Substitutions in a Minibinder Against an Iron-Containing Redox Enzyme Family Protein

The target was a protein of the iron-containing redox enzyme family, and the sequence used may represent one domain of it.

Target sequence: MQNTLEILSSSESPSLTKKQPALPNYEAADRQFVNLLEVEDLDKTVAAKPLLVSDFESAIAYALQAAYQQEPGDEAAHRFLQRVLYRINRLNLFWYDDLRRYNNERSHYLRSVRDRIESPWQQWESAQIDVAALQNIEDVKQALRDRAAADVDPELTEIDRYLREQMTEEGYKHLLAIASFDGLVEASRVSRIIGGAGNEIQSTLTRVLIEEYGGGRLARKHSTFFAQMLAEFGMNTEPEAYFDLVPWQVLASINHNFLLTERKRHFLRYNGGLTYFEVAGPVAYRNYLAAAQRLGLSQAAMGYWELHIREDERHGRWMLDEVAIPLVDRYPQEAWELVLGYDQEKSIGDRAGLAVVRSIQAAEQN

Starting binder sequence: MISREAFLDLFDEVERLLLERDDDDDDDLDEEFAKAYRKFANADPDDDEVDEDLWEALRRLRRKVLESR

Folding the sequences together gives this model.
Amino acid sequence: MQNTLEILSSSESPSLTKKQPALPNYEAADRQFVNLLEVEDLDKTVAAKPLLVSDFESAIAYALQAAYQQEPGDEAAHRFLQRVLYRINRLNLFWYDDLRRYNNERSHYLRSVRDRIESPWQQWESAQIDVAALQNIEDVKQALRDRAAADVDPELTEIDRYLREQMTEEGYKHLLAIASFDGLVEASRVSRIIGGAGNEIQSTLTRVLIEEYGGGRLARKHSTFFAQMLAEFGMNTEPEAYFDLVPWQVLASINHNFLLTERKRHFLRYNGGLTYFEVAGPVAYRNYLAAAQRLGLSQAAMGYWELHIREDERHGRWMLDEVAIPLVDRYPQEAWELVLGYDQEKSIGDRAGLAVVRSIQAAEQN
Amino acid sequence: MISREAFLDLFDEVERLLLERDDDDDDDLDEEFAKAYRKFANADPDDDEVDEDLWEALRRLRRKVLESR
């Protein structure tokens, strides 16, 4: 609460535009959050040391307004919020880190921070979709089939042509850096939703997961092929090495999937989105493969894309025919959530793809 | 001269020490840090040089925290 007079209402009629608080330094707030994550007992520390937390919390409050209550939303605010969410969500990933980094995996404070961001963020994301129209779909199965048929081999866009025909080798390396953020940990979110699912749907999701995991052979695991592409350019193969290069739109896509896999209540939304992802994924991979072929790159520098194009085609059919369609029968009242998940994955993915292209183009001009 | 990088390292060290410290009577050190943080947060992020007074304030704070253990 601002006690009004001394700060803003000097002598002028409190300037109905109110003196804005100083813009947060999001770099400082992000570093502060990293330090908080590393304490031994975060819940105890926050309760005992409110003065060391209050500026971080003020930065969150400011960013929520700047990102979700303005048009256009402030880019730095979006980035700060999605990075905070990712730093919490990554606690569900394990790369043989120092175990003390997981001391706060079940922190109530971290959950409260996540909830505080996710609620207005998800409202903002929902506003990008006509949710009421989706709730009124009469034939959800047909709606899903029509969408999948349209998305499996769409007309090429200008962005698709740029990637295939114009992206430079430096642009390709920049793409790999950004994409490594998901490509080195691929399928980890699928593995989270499978646990405890019913037999029929679980069996199909397991087939998808087993292929992503190379049938249990490390040399055939999809992330191993991604690491090989990076290695061909002498790039860093450690997960999260390129975190600072990742656009907030890409982090939002990743964080959306973490949100959906945290609770079985979102089972329909997640599997709708995974259906889109598997149906449409080959479109993007063909762009990257075509770019690599045009650039004359080695097989190892492009093998991830080529390997996955056919696998995702059958995964798309499995997800549609053996997961999404059967779930309509099991949950007729909630079946529209499959379409919501599908459309959200597409919308958020398109936004992320545009941000990636813009990042590539910016890197190529430098 | 004090680089922005060296300054950030000191900031992180002092903050970690404060976060790990037993806290019964010492929230005035937390307040001292919060003031230093706000001065840093309001500085020009592109400036490669750091306010020497702020640097010395953080060094004094680090000393106080280490002595209070």

The site was a mostly helical surface near the target's N terminus, where the nonpolar L36, V39, L51 and L52 lay among polar and charged residues, including R31, Q32, N35, K49 and D55. The 69-residue minibinder faced it with two helices and the loop between them. Nothing was measured in an assay: all structures and all effects on binding were computed predictions. Each trial altered the best design so far, called the baseline, and was compared with it.

Trial 1. The substitution was L to N at position 19, in the binder's first helix, where leucine rested against target residues N35, L36, V39 and L52. With asparagine there, predicted affinity fell sharply, and the baseline was kept. The variant could not be placed reliably on the target. A polar amide probably suited this largely nonpolar patch poorly, since burying it costs hydrogen bonds to water.

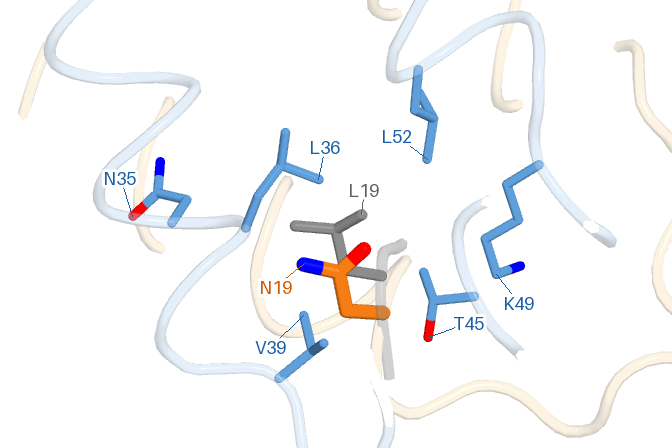
L to N at position 19, overlaid on the earlier pose, with the old side chain gray, the new one orange and target residues N35, L36, V39, T45, K49 and L52 blue. These views use one predicted model apiece and draw its polar contacts as dashes; only those that persist from model to model count as bonds in the text.

Trial 2. The second helix received E to L at position 31, F to M at position 40 and N to L at position 42. Binder F40 lay against target A28, while E31 and N42 grazed target L51 and A22, respectively. Once these substitutions were made, binding was expected to decrease greatly, so none was retained. No dependable binding arrangement emerged. Losing the aromatic ring may have mattered, but the effects could not be separated.

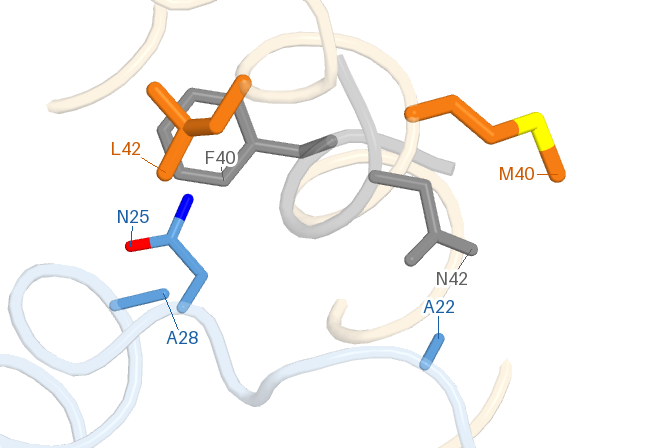
F to M at position 40 and N to L at position 42, overlaid on the earlier pose near target A22, N25 and A28.

Trial 3. This trial combined L to E at position 8, E to H at position 15 and K to A at position 39. Binder L8 contacted target R31, E15 hydrogen-bonded to target Q32 and N35, and K39 had no stable partner. The variant came out ahead in predicted binding and became the baseline. H15 kept the bond to N35, fitted against Q32 and L52, and bonded to the L52 backbone. E8 made a backbone hydrogen bond with R31, while A39 remained unengaged. Histidine's ability to both pack and hydrogen-bond may have helped offset lost salt bridges to target E27 and R31, although its contribution was not isolated.

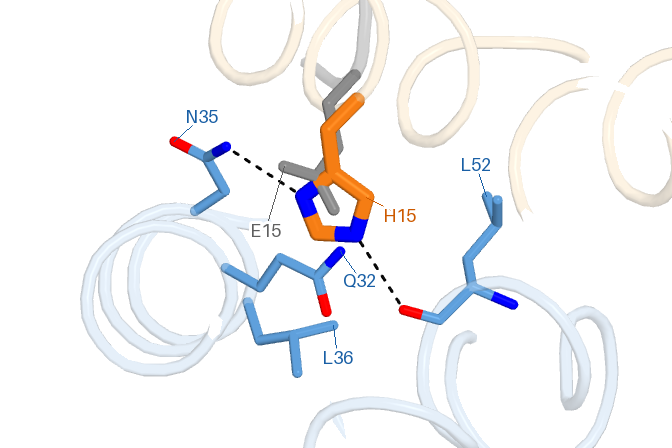
E to H at position 15, with target Q32, N35, L36 and L52.

Trial 4. The substitutions were L to Y at position 18, E to D at position 31 and F to H at position 40. Binder L18 and E31 leaned on target L52 and L51, respectively, and F40 now brushed target N25. With this combination, modelled affinity dropped steeply, and the baseline stood. The complex was too uncertain to assign contacts. Tyrosine may have crowded L52, though either accompanying substitution could have contributed.

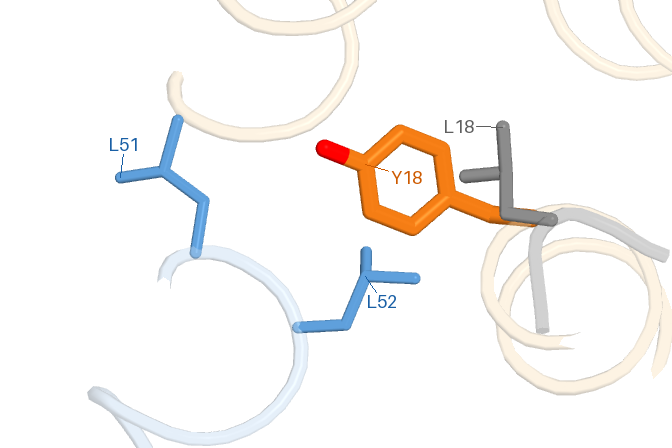
L to Y at position 18, overlaid on the earlier pose beside target L51 and L52.

Trial 5. H to N at position 15 was paired with R to I at position 21, in the loop. Binder H15 spanned target Q32, N35 and L52, and R21 shared a backbone hydrogen bond with target K49. Binding was expected to decrease relative to the baseline, which was kept. The binder shifted, leaving N15 against N35 alone and I21 scarcely reaching K49. Salt bridges to target R31 moved from binder D9 to E8 and D12, apparently without making up for the lost hydrogen bonds and packing.

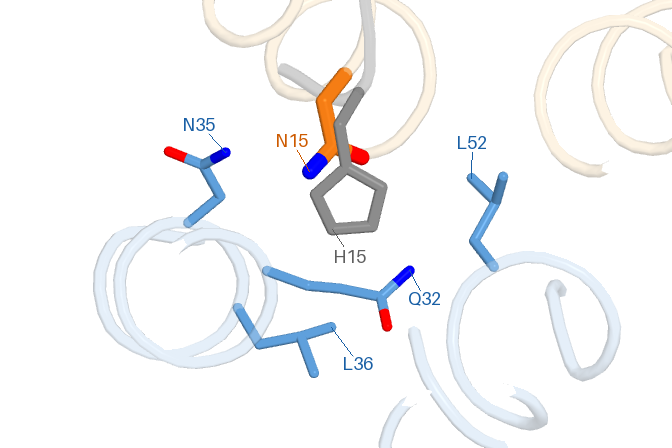
H to N at position 15, with target Q32, N35, L36 and L52.

Trial 6. H to T at position 15 alone replaced the ring linking target Q32, N35 and L52. The variant came out far behind the baseline in predicted binding and was discarded. It had no reliable placement. Threonine, short and branched near the backbone, probably could not span these residues, and it also tends to be less favorable in helices.

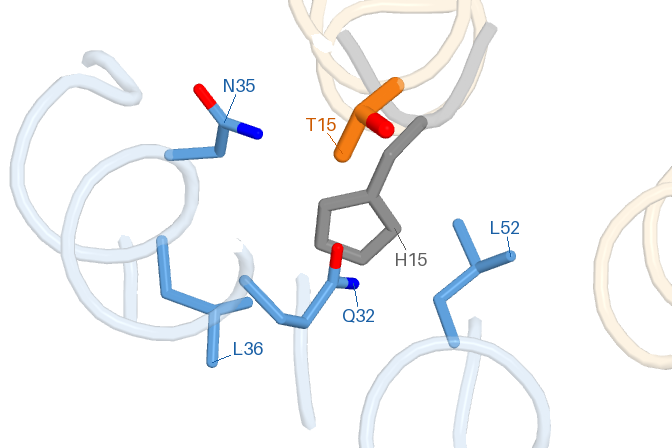
H to T at position 15, with target Q32, N35, L36 and L52.

Trial 7. The substitution was A to T at position 41, where the second helix just reached target L23. With threonine there, predicted affinity rose, and the variant became the baseline. T41 lightly touched target L23 and N25, and binder L18 recovered a backbone hydrogen bond with target K49 that had disappeared in trial 3. The larger side chain may have adjusted the binder's seating, but such faint contacts offered little explanation.

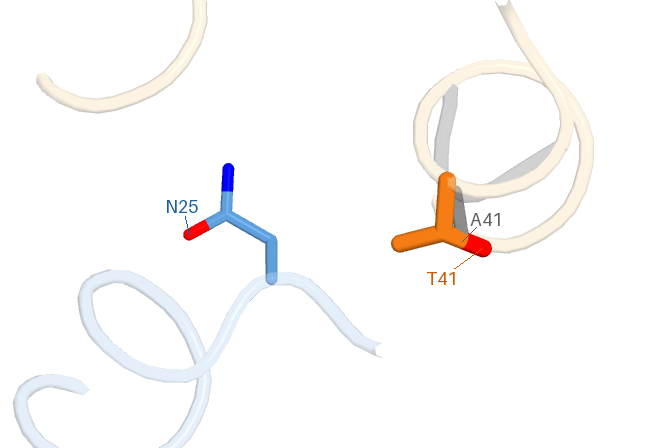
A to T at position 41 near target N25, with the old binder overlaid on the new pose.

Trial 8. E to R at position 31 accompanied F to Y at position 33. The old residues, both in the second helix, lay against target L51 and L52, respectively. Once both were replaced, binding was expected to increase, and both substitutions were carried forward. The packing persisted, and Y33 added a hydrogen bond to target Q32. Adding a hydroxyl while preserving the ring was a plausible source of the gain, though the charge reversal could have shared in it.

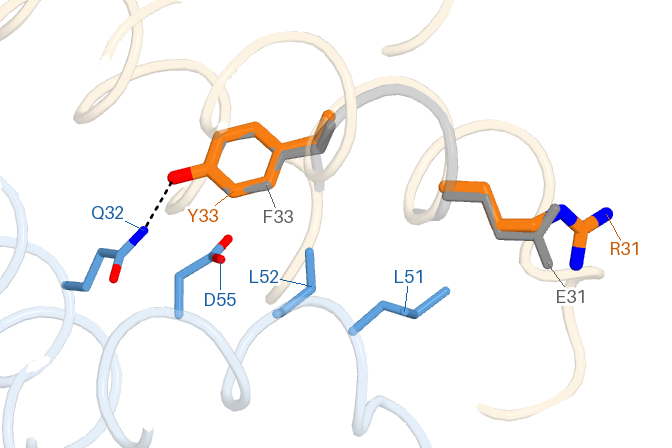
F to Y at position 33 and E to R at position 31, with target Q32, L51, L52 and D55.

Trial 9. The substitutions were L to E at position 18 and R to Q at position 31. Binder L18 contacted target L52 and K49, while binder R31 contacted target L51. In the prediction, this variant finished far behind the baseline and was dropped. Both new residues preserved the old contacts, which therefore did not explain the loss. Possible causes were a carboxylate beside nonpolar L52 and repulsion from binder R21, now close to the similarly charged target K49.

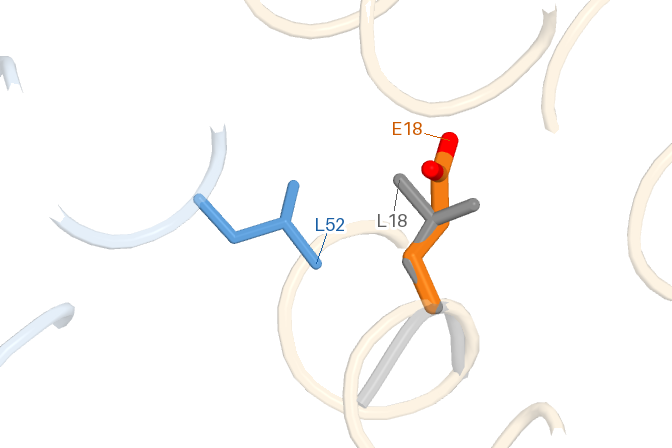
L to E at position 18 beside target L52, with the old binder overlaid on the new pose.

Trial 10. The first helix received R to E at position 4 and D to S at position 12. Binder R4 grazed target N25, while D12 rested on target R31 and hydrogen-bonded to N35. With this pair, computed affinity rose, giving a new baseline. The binder shifted, E4 bonded to N25, and S12 kept the aspartate's contacts. Binder H15 reached target L36 as binder R16 left N35, suggesting that the smaller, neutral serine let the helix settle more favorably.

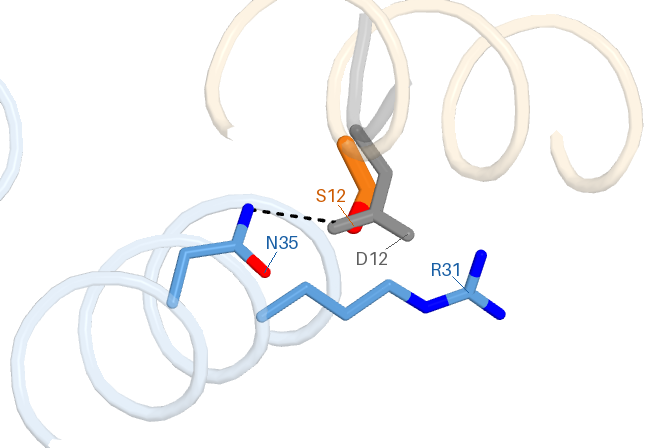
D to S at position 12, with target R31 and N35.

Trial 11. This trial combined S to P at position 3, S to D at position 12 and F to Y at position 40. Binder S3, in a loop, had no steady partner, S12 engaged target R31 and N35, and F40 packed against target N25. Binding was expected to decrease, so the baseline remained. P3 stayed unengaged and D12 kept serine's contacts, but Y40 only skimmed N25. The binder moved, losing the E4 bond and E8 packing at N25 and the H15 contact with target L36. These losses apparently outweighed new contacts with target R31 and N35.

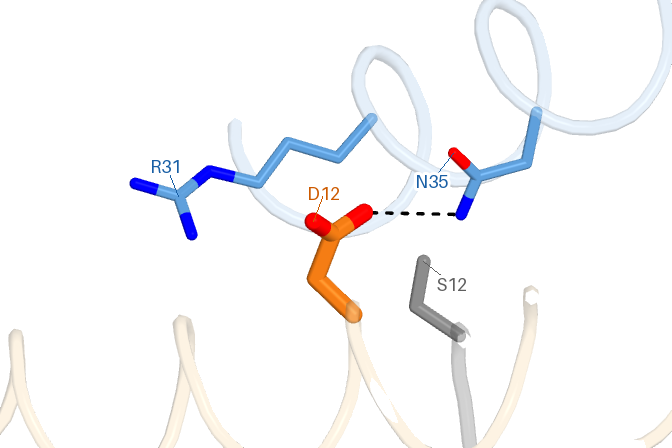
S to D at position 12, with target R31 and N35.

Trial 12. S to D at position 12 and F to Y at position 40 were made without the proline, again replacing residues that met target R31, N35 and N25. This variant also came out behind the baseline in predicted binding and was set aside. The contacts changed just as in trial 11, so proline was unlikely to have driven that loss.

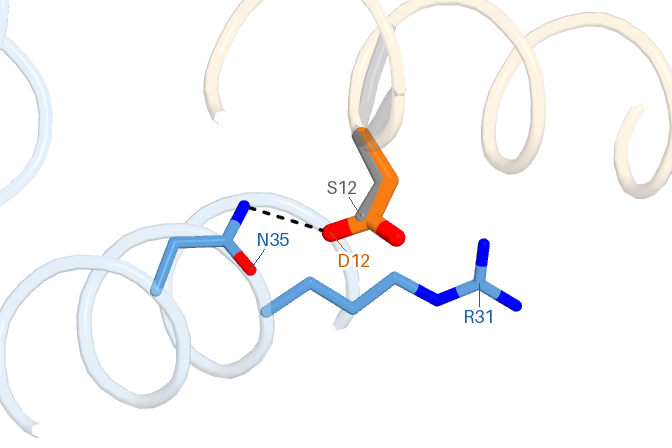
S to D at position 12 near target R31 and N35, with the old binder overlaid on the new pose.

Trial 13. R to S at position 21 was paired with F to Y at position 40. Binder R21 had a backbone hydrogen bond with target K49, and F40 lay on target N25. With both replaced, predicted affinity fell, and neither substitution was kept. In a shifted complex, the new residues hardly reached those partners. Binder E4 lost its bond to N25, and binder D23 its salt bridge to target K44, suggesting that both ends of the interface had loosened.

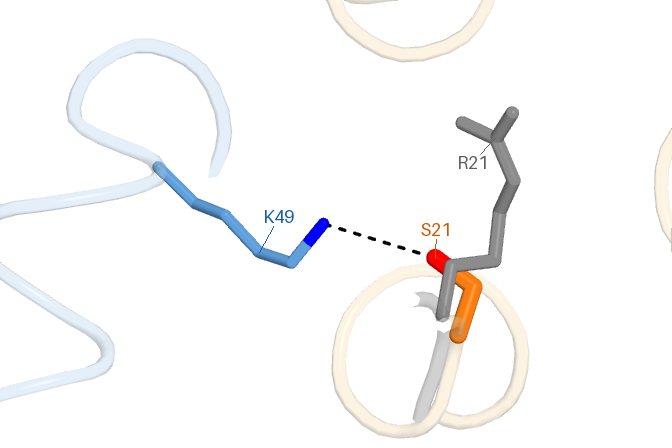
R to S at position 21 near target K49, with the old binder overlaid on the new pose.

Trial 14. S to D at position 12 was examined alone, at the contact with target R31 and N35. Binding was expected to decrease relative to the baseline, so serine stayed. Aspartate made the same direct contacts, but binder H15 lost target L36 while binder R16 returned to N35. This isolated a preference for serine, probably arising from how the neighboring part of the helix fitted.

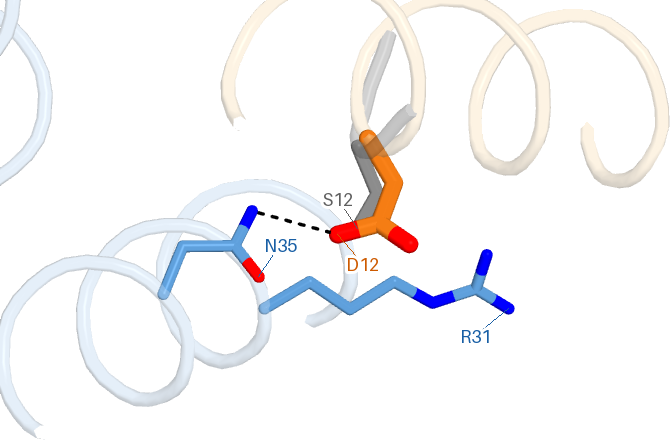
S to D at position 12, beside target R31 and N35.

Trial 15. S to D at position 12 was combined with D to I at position 30. Binder S12 met target R31 and N35, and D30 lay against target L51 and L52. The variant trailed the baseline in modelled binding and was not adopted. I30 added packing against target K49, but the binder shifted, separating H15 from target L36 and D23 from target K44 and A48. Because D12 was unfavorable alone, isoleucine's own effect remained unresolved.

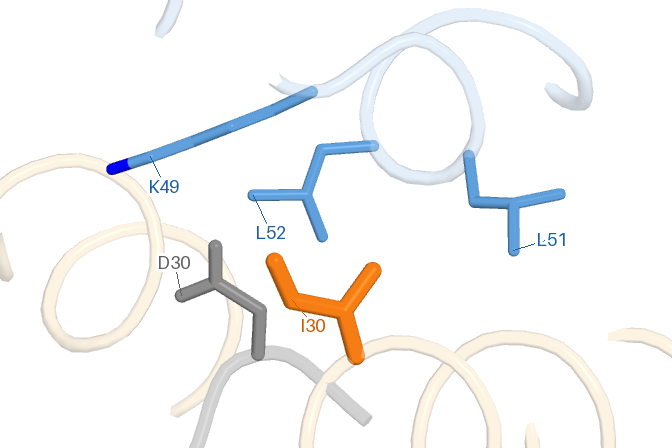
D to I at position 30, with target K49, L51 and L52.

Trial 16. The substitution was D to A at position 9, where the first helix formed a salt bridge with target R31. With alanine there, predicted affinity held roughly steady, and the baseline was retained. A9 only brushed R31, while binder E8 gained packing against it. The salt bridge may have contributed little, as is common for exposed charge pairs, or the new packing may have compensated.

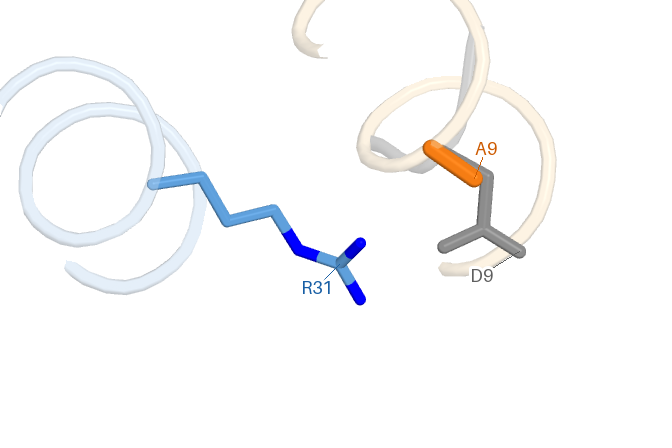
D to A at position 9, with target R31.

The best design was that of trial 10, which was predicted to bind far better than the start and had a confidently modelled interface. Its substitutions had introduced E4, E8, S12, H15, R31, Y33, A39 and T41.

Final binder sequence: MISEEAFEDLFSEVHRLLLERDDDDDDDLDREYAKAYRAFTNADPDDDEVDEDLWEALRRLRRKVLESR

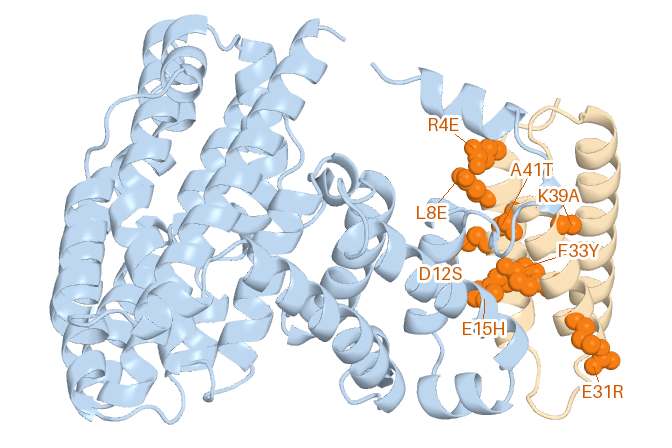
The final complex, with the target pale blue, the binder pale orange and side chains that differ from the start as orange spheres.

Overall, the predictions favored a nonpolar center bordered by hydrogen bonds. The clearest preferences were for leucine at binder position 19 against target L36, V39 and L52, histidine at 15 reaching from N35 to L52, a small neutral serine at 12, and threonine at 41. Combined substitutions gave weaker support to leucine at 18, tyrosine at 33 bonding to target Q32, arginines at 21 and 31 near target K49 and L51, and glutamate at 4 and phenylalanine at 40 beside target N25. Binder Y37 and R38 engaged target D55 but were never varied, and the salt bridge from position 9 appeared dispensable. The predictions disfavored asparagine at 19, asparagine or threonine at 15, and aspartate at 12. Every variant replacing L18, R21 or F40 also lost predicted affinity, although none of those positions was changed alone.